# A minibinder for an SprT-like domain

An exposed β-strand poses a particular chemical problem. Its backbone offers hydrogen bonds in a fixed geometry, while the side chains around it mix aromatic, aliphatic and charged groups. A binder has to fit both, and repay the cost of stripping water from any polar group it buries.

The target here is an SprT-like domain-containing protein from Alphaproteobacteria, possibly just one domain of it, and the binder is a 74-residue minibinder. Every structure and binding outcome below is computed rather than measured.

Target sequence: MTPAKLVASLPESIRVGPHSIAIHAMDSRQAAEGRCYGFFSSIENRISIDGDMATLSRVCDTFLHEVTHAIWWAYGIEVGDCEERVVSIMGTAWTQVYRDNPWLLDWLKKALK

Starting binder: MIDVFPKDRNPELVLEAIERLFRKYAAEARRLSFTVPVESEELARRLERFVAQYPGWRLLVESAGGEMYFTIYR

A model of the two together, with the target as the first chain:
Amino acid sequence: MTPAKLVASLPESIRVGPHSIAIHAMDSRQAAEGRCYGFFSSIENRISIDGDMATLSRVCDTFLHEVTHAIWWAYGIEVGDCEERVVSIMGTAWTQVYRDNPWLLDWLKKALK
Amino acid sequence: MIDVFPKDRNPELVLEAIERLFRKYAAEARRLSFTVPVESEELARRLERFVAQYPGWRLLVESAGGEMYFTIYR
């Protein structure tokens, strides 16, 4: 499993709460222009991931990072919320994300080899 | 909401990218976040001055482990 193959194995979308968020692998031009590992936009309803990262760990870290931001947005976590509110919502949200996206556990097994 | 995880370690390039993204999305987004792989007090000060030009917008800055975390929000 290579990092590029791991990114390519992501499905077209991920369900986060009521939203079906598009997943886009950035090609060489898009990744060079963006100069970023990952990008989440609630405006474009999209998570974009650099398709040419150096390691499986960077791919996994980056994807989960962007999904976590999508959860914050979709479940209404605000700047300044207390720790217990954030933790409670995150527990609920990740449970639902795993239930709504059965492919995700298999994908993580590949990413963590 | 907009989140960007930049690759750049040059504070000048990071600042320029954040300013560009803010101007692009500020009309539609209520929150932009950035995880930056460099600690720079000068970057934080310059970003504070930049955000201060936009009424209603605030900046939260945190640092840990050689990284900085910026949240620009209203």

The binder's first strand pairs with the target strand running from Tyr37 to Ser41, next to the target helix bearing His65 and His69. Each mutant is made from the running best, initially the starting binder, and compared with it.

## The supporting sheet and helix

Replacing binder Thr35 with Asn and Thr71 with Tyr may render the binder less potent, according to the prediction. Asn35, in the second strand, only grazes target His65, as the threonine does. In the fourth strand, Thr71 brushes target Val79, whereas Tyr71 finds no consistent partner. Threonine suits β-strands, so the cost might lie in the binder's own sheet, but neither replacement is tested alone. The starting binder remains the running best.

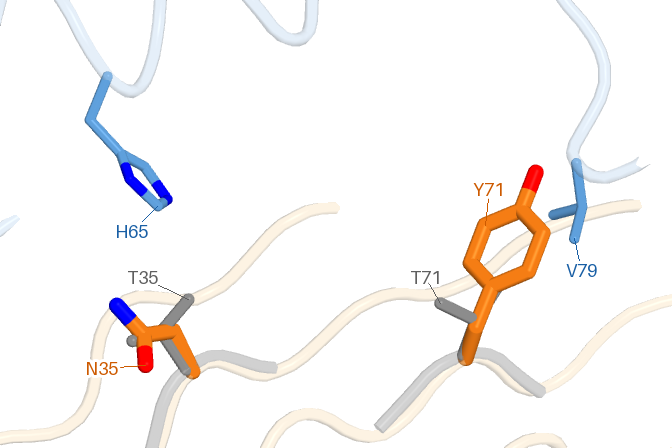
Thr35 to Asn and Thr71 to Tyr near target His65 and Val79, with old side chains in gray, new ones in orange and target residues in blue. These views use one predicted model apiece and draw its polar contacts as dashes; a bond that most other predictions lack is treated as absent in the text.

Binder Tyr25 to Lys is annotated as making it bind worse in the model. From the first helix, the tyrosine lies against target Phe39 and Glu44 and hydrogen-bonds to the glutamate. Lysine forms a salt bridge with Glu44 but leaves Phe39, as do binder Ile2 and Val4, while binder Phe5 slips off target Gly38. A charge pair seems a poor substitute for a ring that supports the surrounding packing. The tyrosine stays.

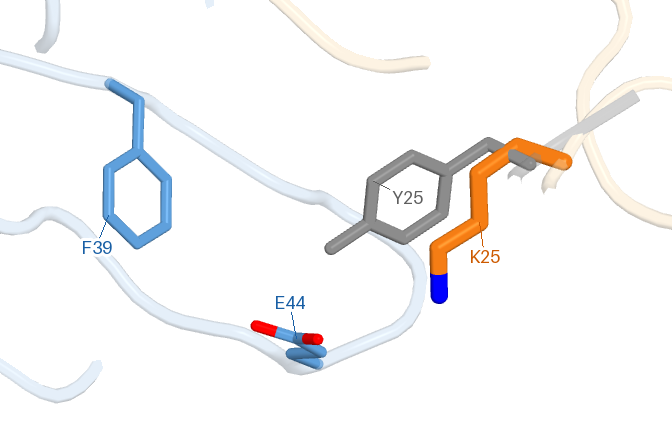
Tyr25 to Lys, with target Phe39 and Glu44.

Changing binder Arg31 to Glu together with Ser33 to Thr strengthens predicted binding. Both sit in the second strand. The arginine's hydrogen bond to the backbone of target Ile77 goes, and Glu31 only skims target Trp72 and Val79. Thr33 rests against target His69, which serine hardly reaches, and binder Met1 gains contact with Trp72. Closer packing along the target helix may explain the gain, though credit cannot be divided between the replacements. This mutant becomes the running best.

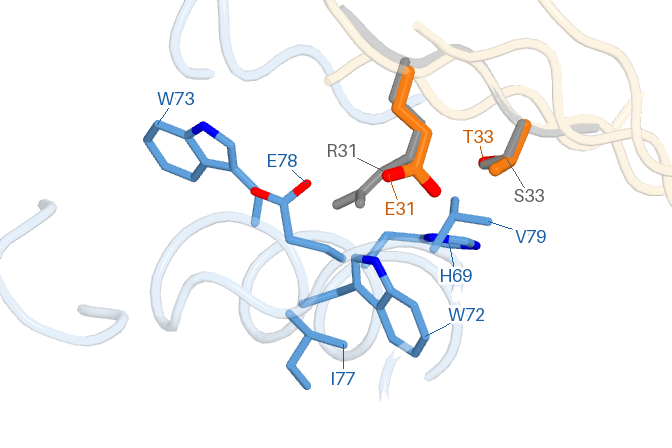
Arg31 to Glu and Ser33 to Thr, with target His69, Trp72, Trp73, Ile77, Glu78 and Val79.

## The paired strand and the helix beside it

Binder Val4 to Ala, when evaluated, helps predicted binding. Valine in this first-strand position sits against target Cys36 and Phe39, while alanine makes only glancing contact with these and Gly38. Binder Phe5 also loses its contact with target His65. The contacts do not explain the improvement, although a smaller side chain might let the strands settle together more easily. Ala4 is carried forward.

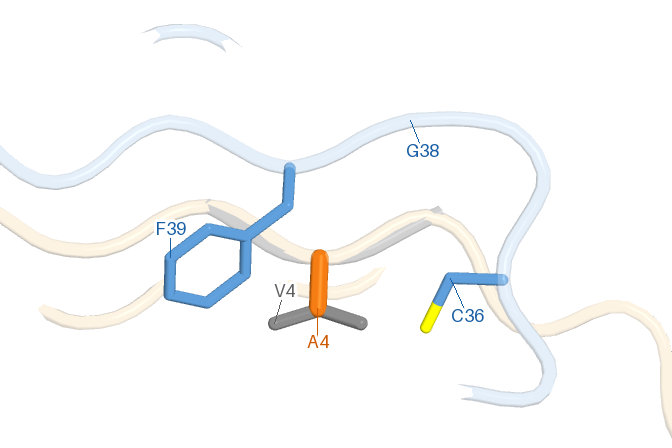
Val4 to Ala, with target Cys36, Gly38 and Phe39.

The binder Phe5 to Ile mutant looks like an improvement in the model. Both residues make backbone hydrogen bonds with target Tyr37 and Gly38 and pack against Tyr37. Isoleucine gives up the packing on Gly38 and restores contact with target His65. Its β-branched shape favors an extended backbone and may fit better between the target's strand and helix. Ile5 joins the running best.

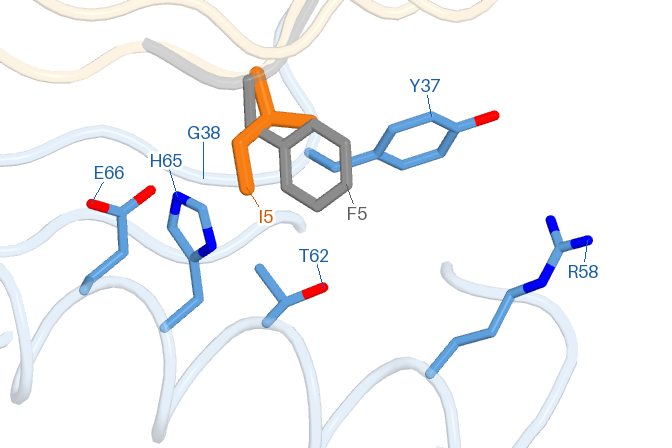
Phe5 to Ile, with target Tyr37, Gly38, Arg58, Thr62, His65 and Glu66.

Binder Tyr25 to Leu may leave the binder less potent than the running best, by prediction. The tyrosine now spans target Phe39, Ile43 and Glu44, still hydrogen-bonding to the last. Leucine manages only a light touch on Ile43. Binder Ile2 and Ala4 pick up packing on Ile43 and Phe39 respectively, but binder Glu31 loses a hydrogen bond to target Trp72 that it makes in the running best. Taken with the lysine result, this suggests that the position needs tyrosine's combination of broad ring and polar tip. Tyr25 is retained.

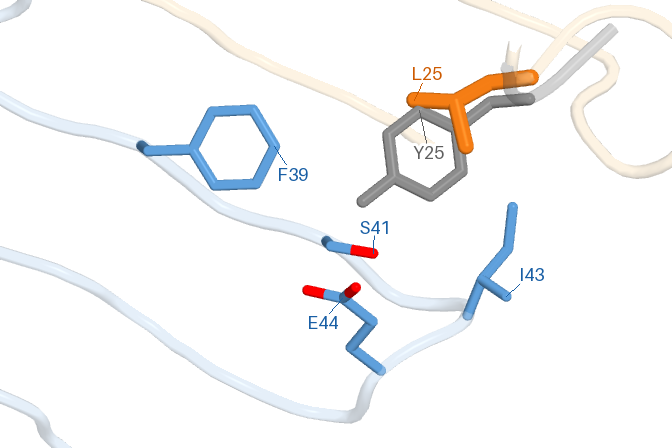
Tyr25 to Leu, with target Phe39, Ser41, Ile43 and Glu44.

## The histidines and the target's Arg35 loop

For binder Asp3 to Leu combined with Lys7 to Phe, the computed annotation is much worse binding. In the running best, Asp3 pairs its backbone with target Phe40 and hydrogen-bonds to target His65 and His69, despite the like charge of nearby Glu66. Lys7, in the loop after the first strand, forms a salt bridge with target Asp50. The mutant has no reliably predicted pose, so its contacts are unknown. Both replacements remove polar groups, and this pair alone cannot show which matters. Neither is kept.

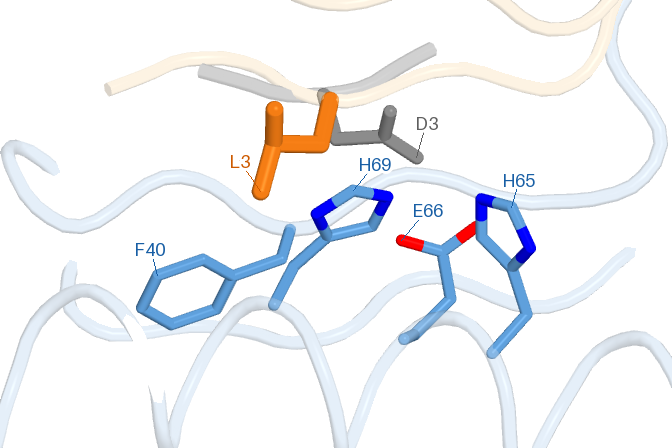
Asp3 to Leu, with target Phe40, His65, Glu66 and His69.

Binder Arg20 to Glu leaves predicted binding about unchanged. The arginine, in the first helix, just reaches target Gly34. Glutamate instead lies against target Ala32, and binder Leu21 gains contact there too. Tolerance of a charge reversal suggests a peripheral position where the added packing is worth little. The running best keeps Arg20.

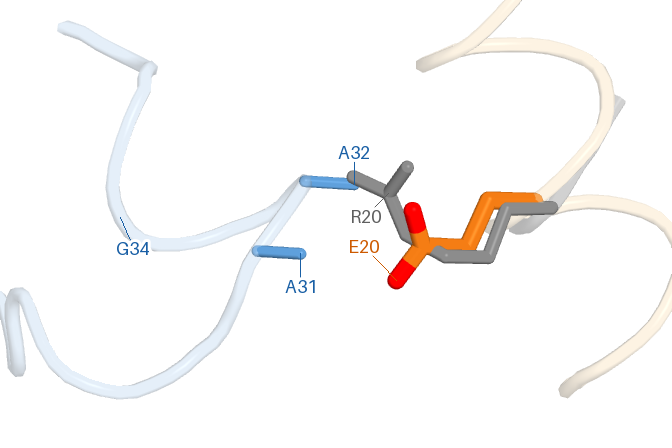
Arg20 to Glu, with target Ala31, Ala32 and Gly34.

Evaluated on its own, binder Asp3 to Phe badly hurts predicted binding. Again the model cannot place the binder with confidence. Phenylalanine removes the charge close to target Glu66, but it cannot reproduce aspartate's hydrogen bonds to His65 and His69, and it is much bulkier. The histidines appear to need a small polar partner, even at the price of some repulsion. Asp3 stays.

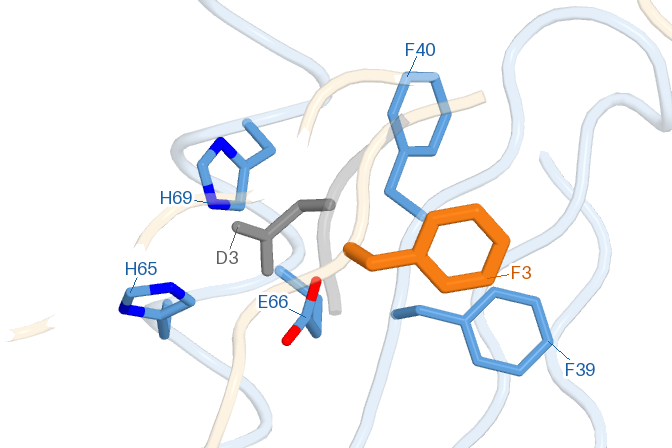
Asp3 to Phe, with target Phe39, Phe40, His65, Glu66 and His69.

Honestly, the binder Lys7 to Glu mutant looks like a wash in the prediction. The salt bridge and packing with target Asp50 give way to a close approach of like charges. Yet glutamate keeps the backbone hydrogen bond to target Arg35 and the packing along Arg35, Cys36 and Tyr37. Those shared contacts probably matter more than the charge at the tip. The replacement is not adopted.

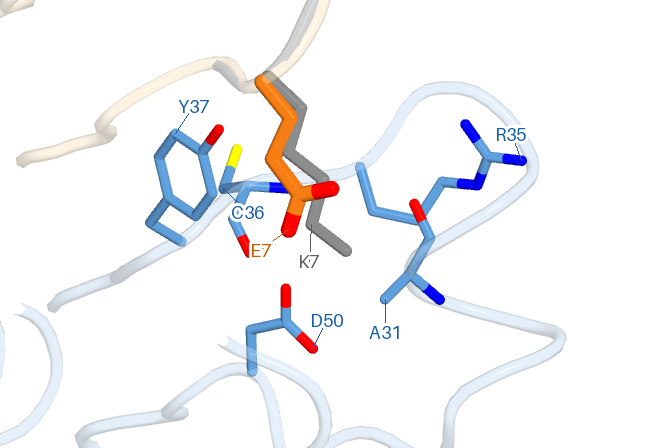
Lys7 to Glu, with target Ala31, Arg35, Cys36, Tyr37 and Asp50.

Binder Lys7 to Met is expected to render the binder about as potent as the running best. Methionine preserves the backbone bond to target Arg35 and the packing against Arg35, Cys36, Tyr37 and Asp50, losing only the salt bridge. Positive, negative and neutral side chains thus fare alike here, which suggests that a long, flexible chain is enough. Lys7 remains.

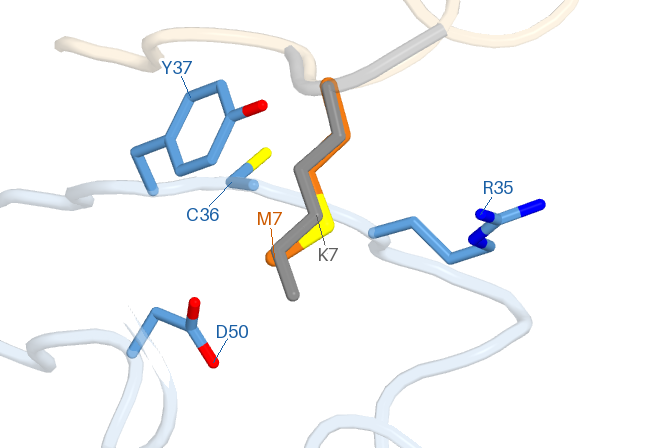
Lys7 to Met, with target Arg35, Cys36, Tyr37 and Asp50.

## The N-terminal segment and its neighbors

With Met1 changed to Phe and Glu31 to Leu, the binder is annotated as binding worse in the model. Met1 nestles among target Phe40, His69, Trp72 and Trp73, and its backbone hydrogen-bonds to target Ser42. Phenylalanine keeps all of this except the contact with Trp72. Leu31 cannot make glutamate's hydrogen bond to that tryptophan and only brushes it and Val79. A looser hold on Trp72 is a plausible cause, with either replacement potentially responsible. Both are discarded.

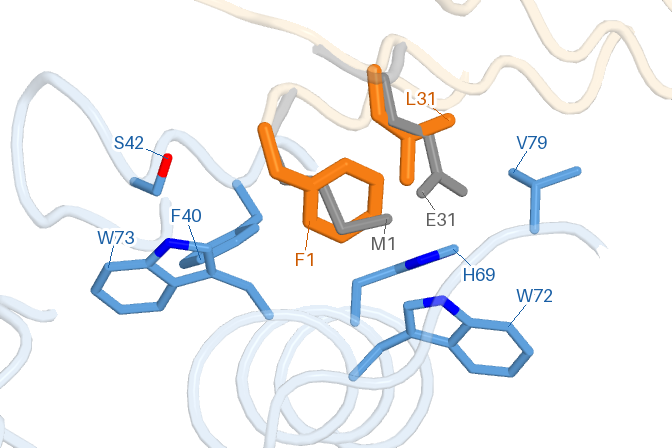
Met1 to Phe and Glu31 to Leu, with target Phe40, Ser42, His69, Trp72, Trp73 and Val79.

Binder Asp3 to Leu together with Arg30 to Ile greatly weakens predicted binding. Leu3 keeps the backbone pairing with target Phe40 and the packing on His69, but the hydrogen bonds to the histidines disappear. Ile30, in a loop, loses arginine's salt bridge to target Glu78 and has no stable contact.

Elsewhere, binder Met1 and Glu31 let go of target Trp72 and binder Tyr25 leaves target Ile43, while binder Arg20 gains a hydrogen bond to the backbone of target Glu33. The share due to position 30 is unknown, but every mutant that makes position 3 hydrophobic fares far worse, pointing to the lost aspartate. The running best is unchanged.

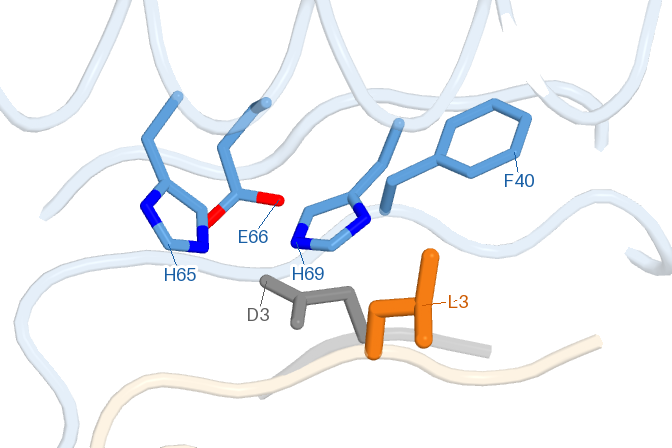
Asp3 to Leu, with target Phe40, His65, Glu66 and His69.

Evaluation of binder Ile5 to Pro shows it severely hurting predicted binding. Isoleucine pairs its backbone with target Tyr37 and Gly38 and packs against Tyr37 and His65, whereas the mutant yields no trustworthy pose. Proline lacks an amide hydrogen and restricts the backbone, so it probably breaks the strand pairing that both phenylalanine and isoleucine support. Ile5 stays.

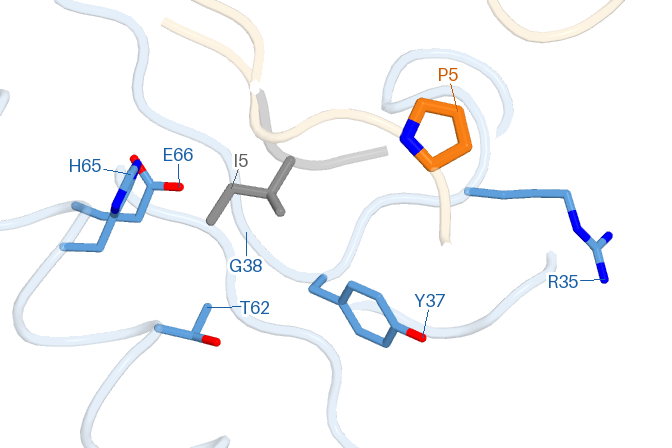
Ile5 to Pro, laid onto the earlier design's pose, with target Arg35, Tyr37, Gly38, Thr62, His65 and Glu66.

## The rim at the target's Ile43 and Val79

The binder Glu28 to Gln mutant looks like a wash in the model. Either loop residue leans on target Ile43. The two have nearly the same shape, so the contact presumably depends on the carbon chain and not on charge. Glu28 is kept.

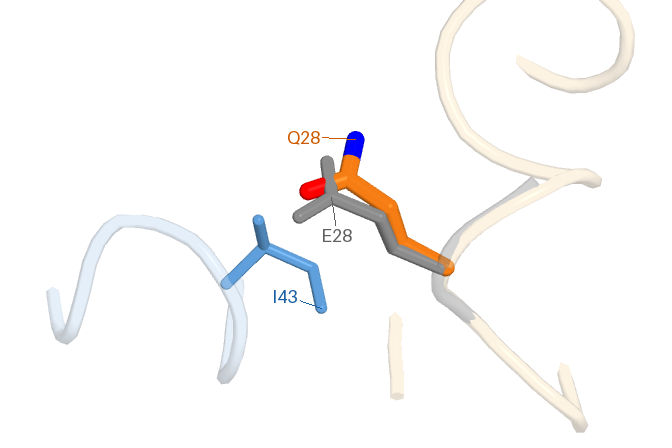
Glu28 to Gln, with target Ile43.

Binder Tyr73 to Lys may make the binder less potent, the prediction indicates. The tyrosine, in the fourth strand, covers target Val79, which lysine scarcely contacts. Binder Met1 also loses its packing on target Trp72, and binder Glu31 its hydrogen bond there. A ring likely suits the nonpolar valine better than a mobile charged chain, and may steady this side of the interface. Tyr73 is retained.

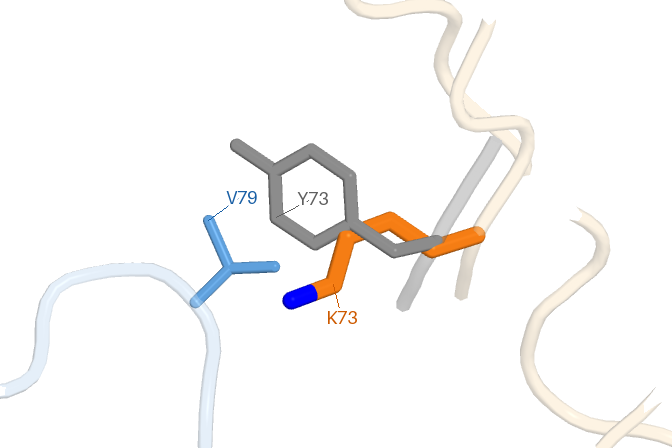
Tyr73 to Lys, with target Val79.

## What the target wants

The overall best design carries Val4 to Ala, Phe5 to Ile, Arg31 to Glu and Ser33 to Thr. Its interface is modelled with confidence, and it is predicted to bind far better than the starting binder.

Final binder: MIDAIPKDRNPELVLEAIERLFRKYAAEARELTFTVPVESEELARRLERFVAQYPGWRLLVESAGGEMYFTIYR

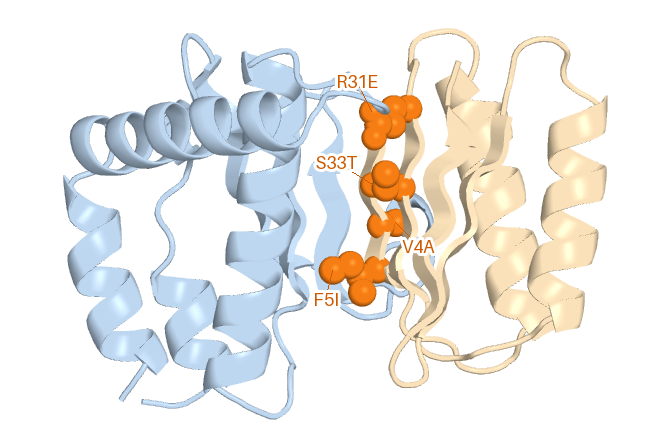
The final complex, with the target in pale blue, the binder in pale orange and side chains that differ from the start as orange spheres.

The predictions favor a binder whose N-terminal segment pairs with the target strand through the backbones of positions 1, 3, 5 and 7. Along it they favor aspartate at 3 for target His65 and His69, a small residue at 4, and isoleucine over phenylalanine at 5. Position 7 accepts Lys, Glu or Met, and charge also seems unimportant at 20 and 28.

Around this core, the predictions favor binder Tyr25 against target Phe39, Ile43 and Glu44, and binder Tyr73 over target Val79. Binder Met1, Glu31 and Thr33 are favored as a group against target His69 and Trp72, though their separate contributions are unresolved. Above all, the models argue against hydrophobic residues at 3 and proline at 5, and they also disfavor trading either of these tyrosines for lysine, or Tyr25 for leucine.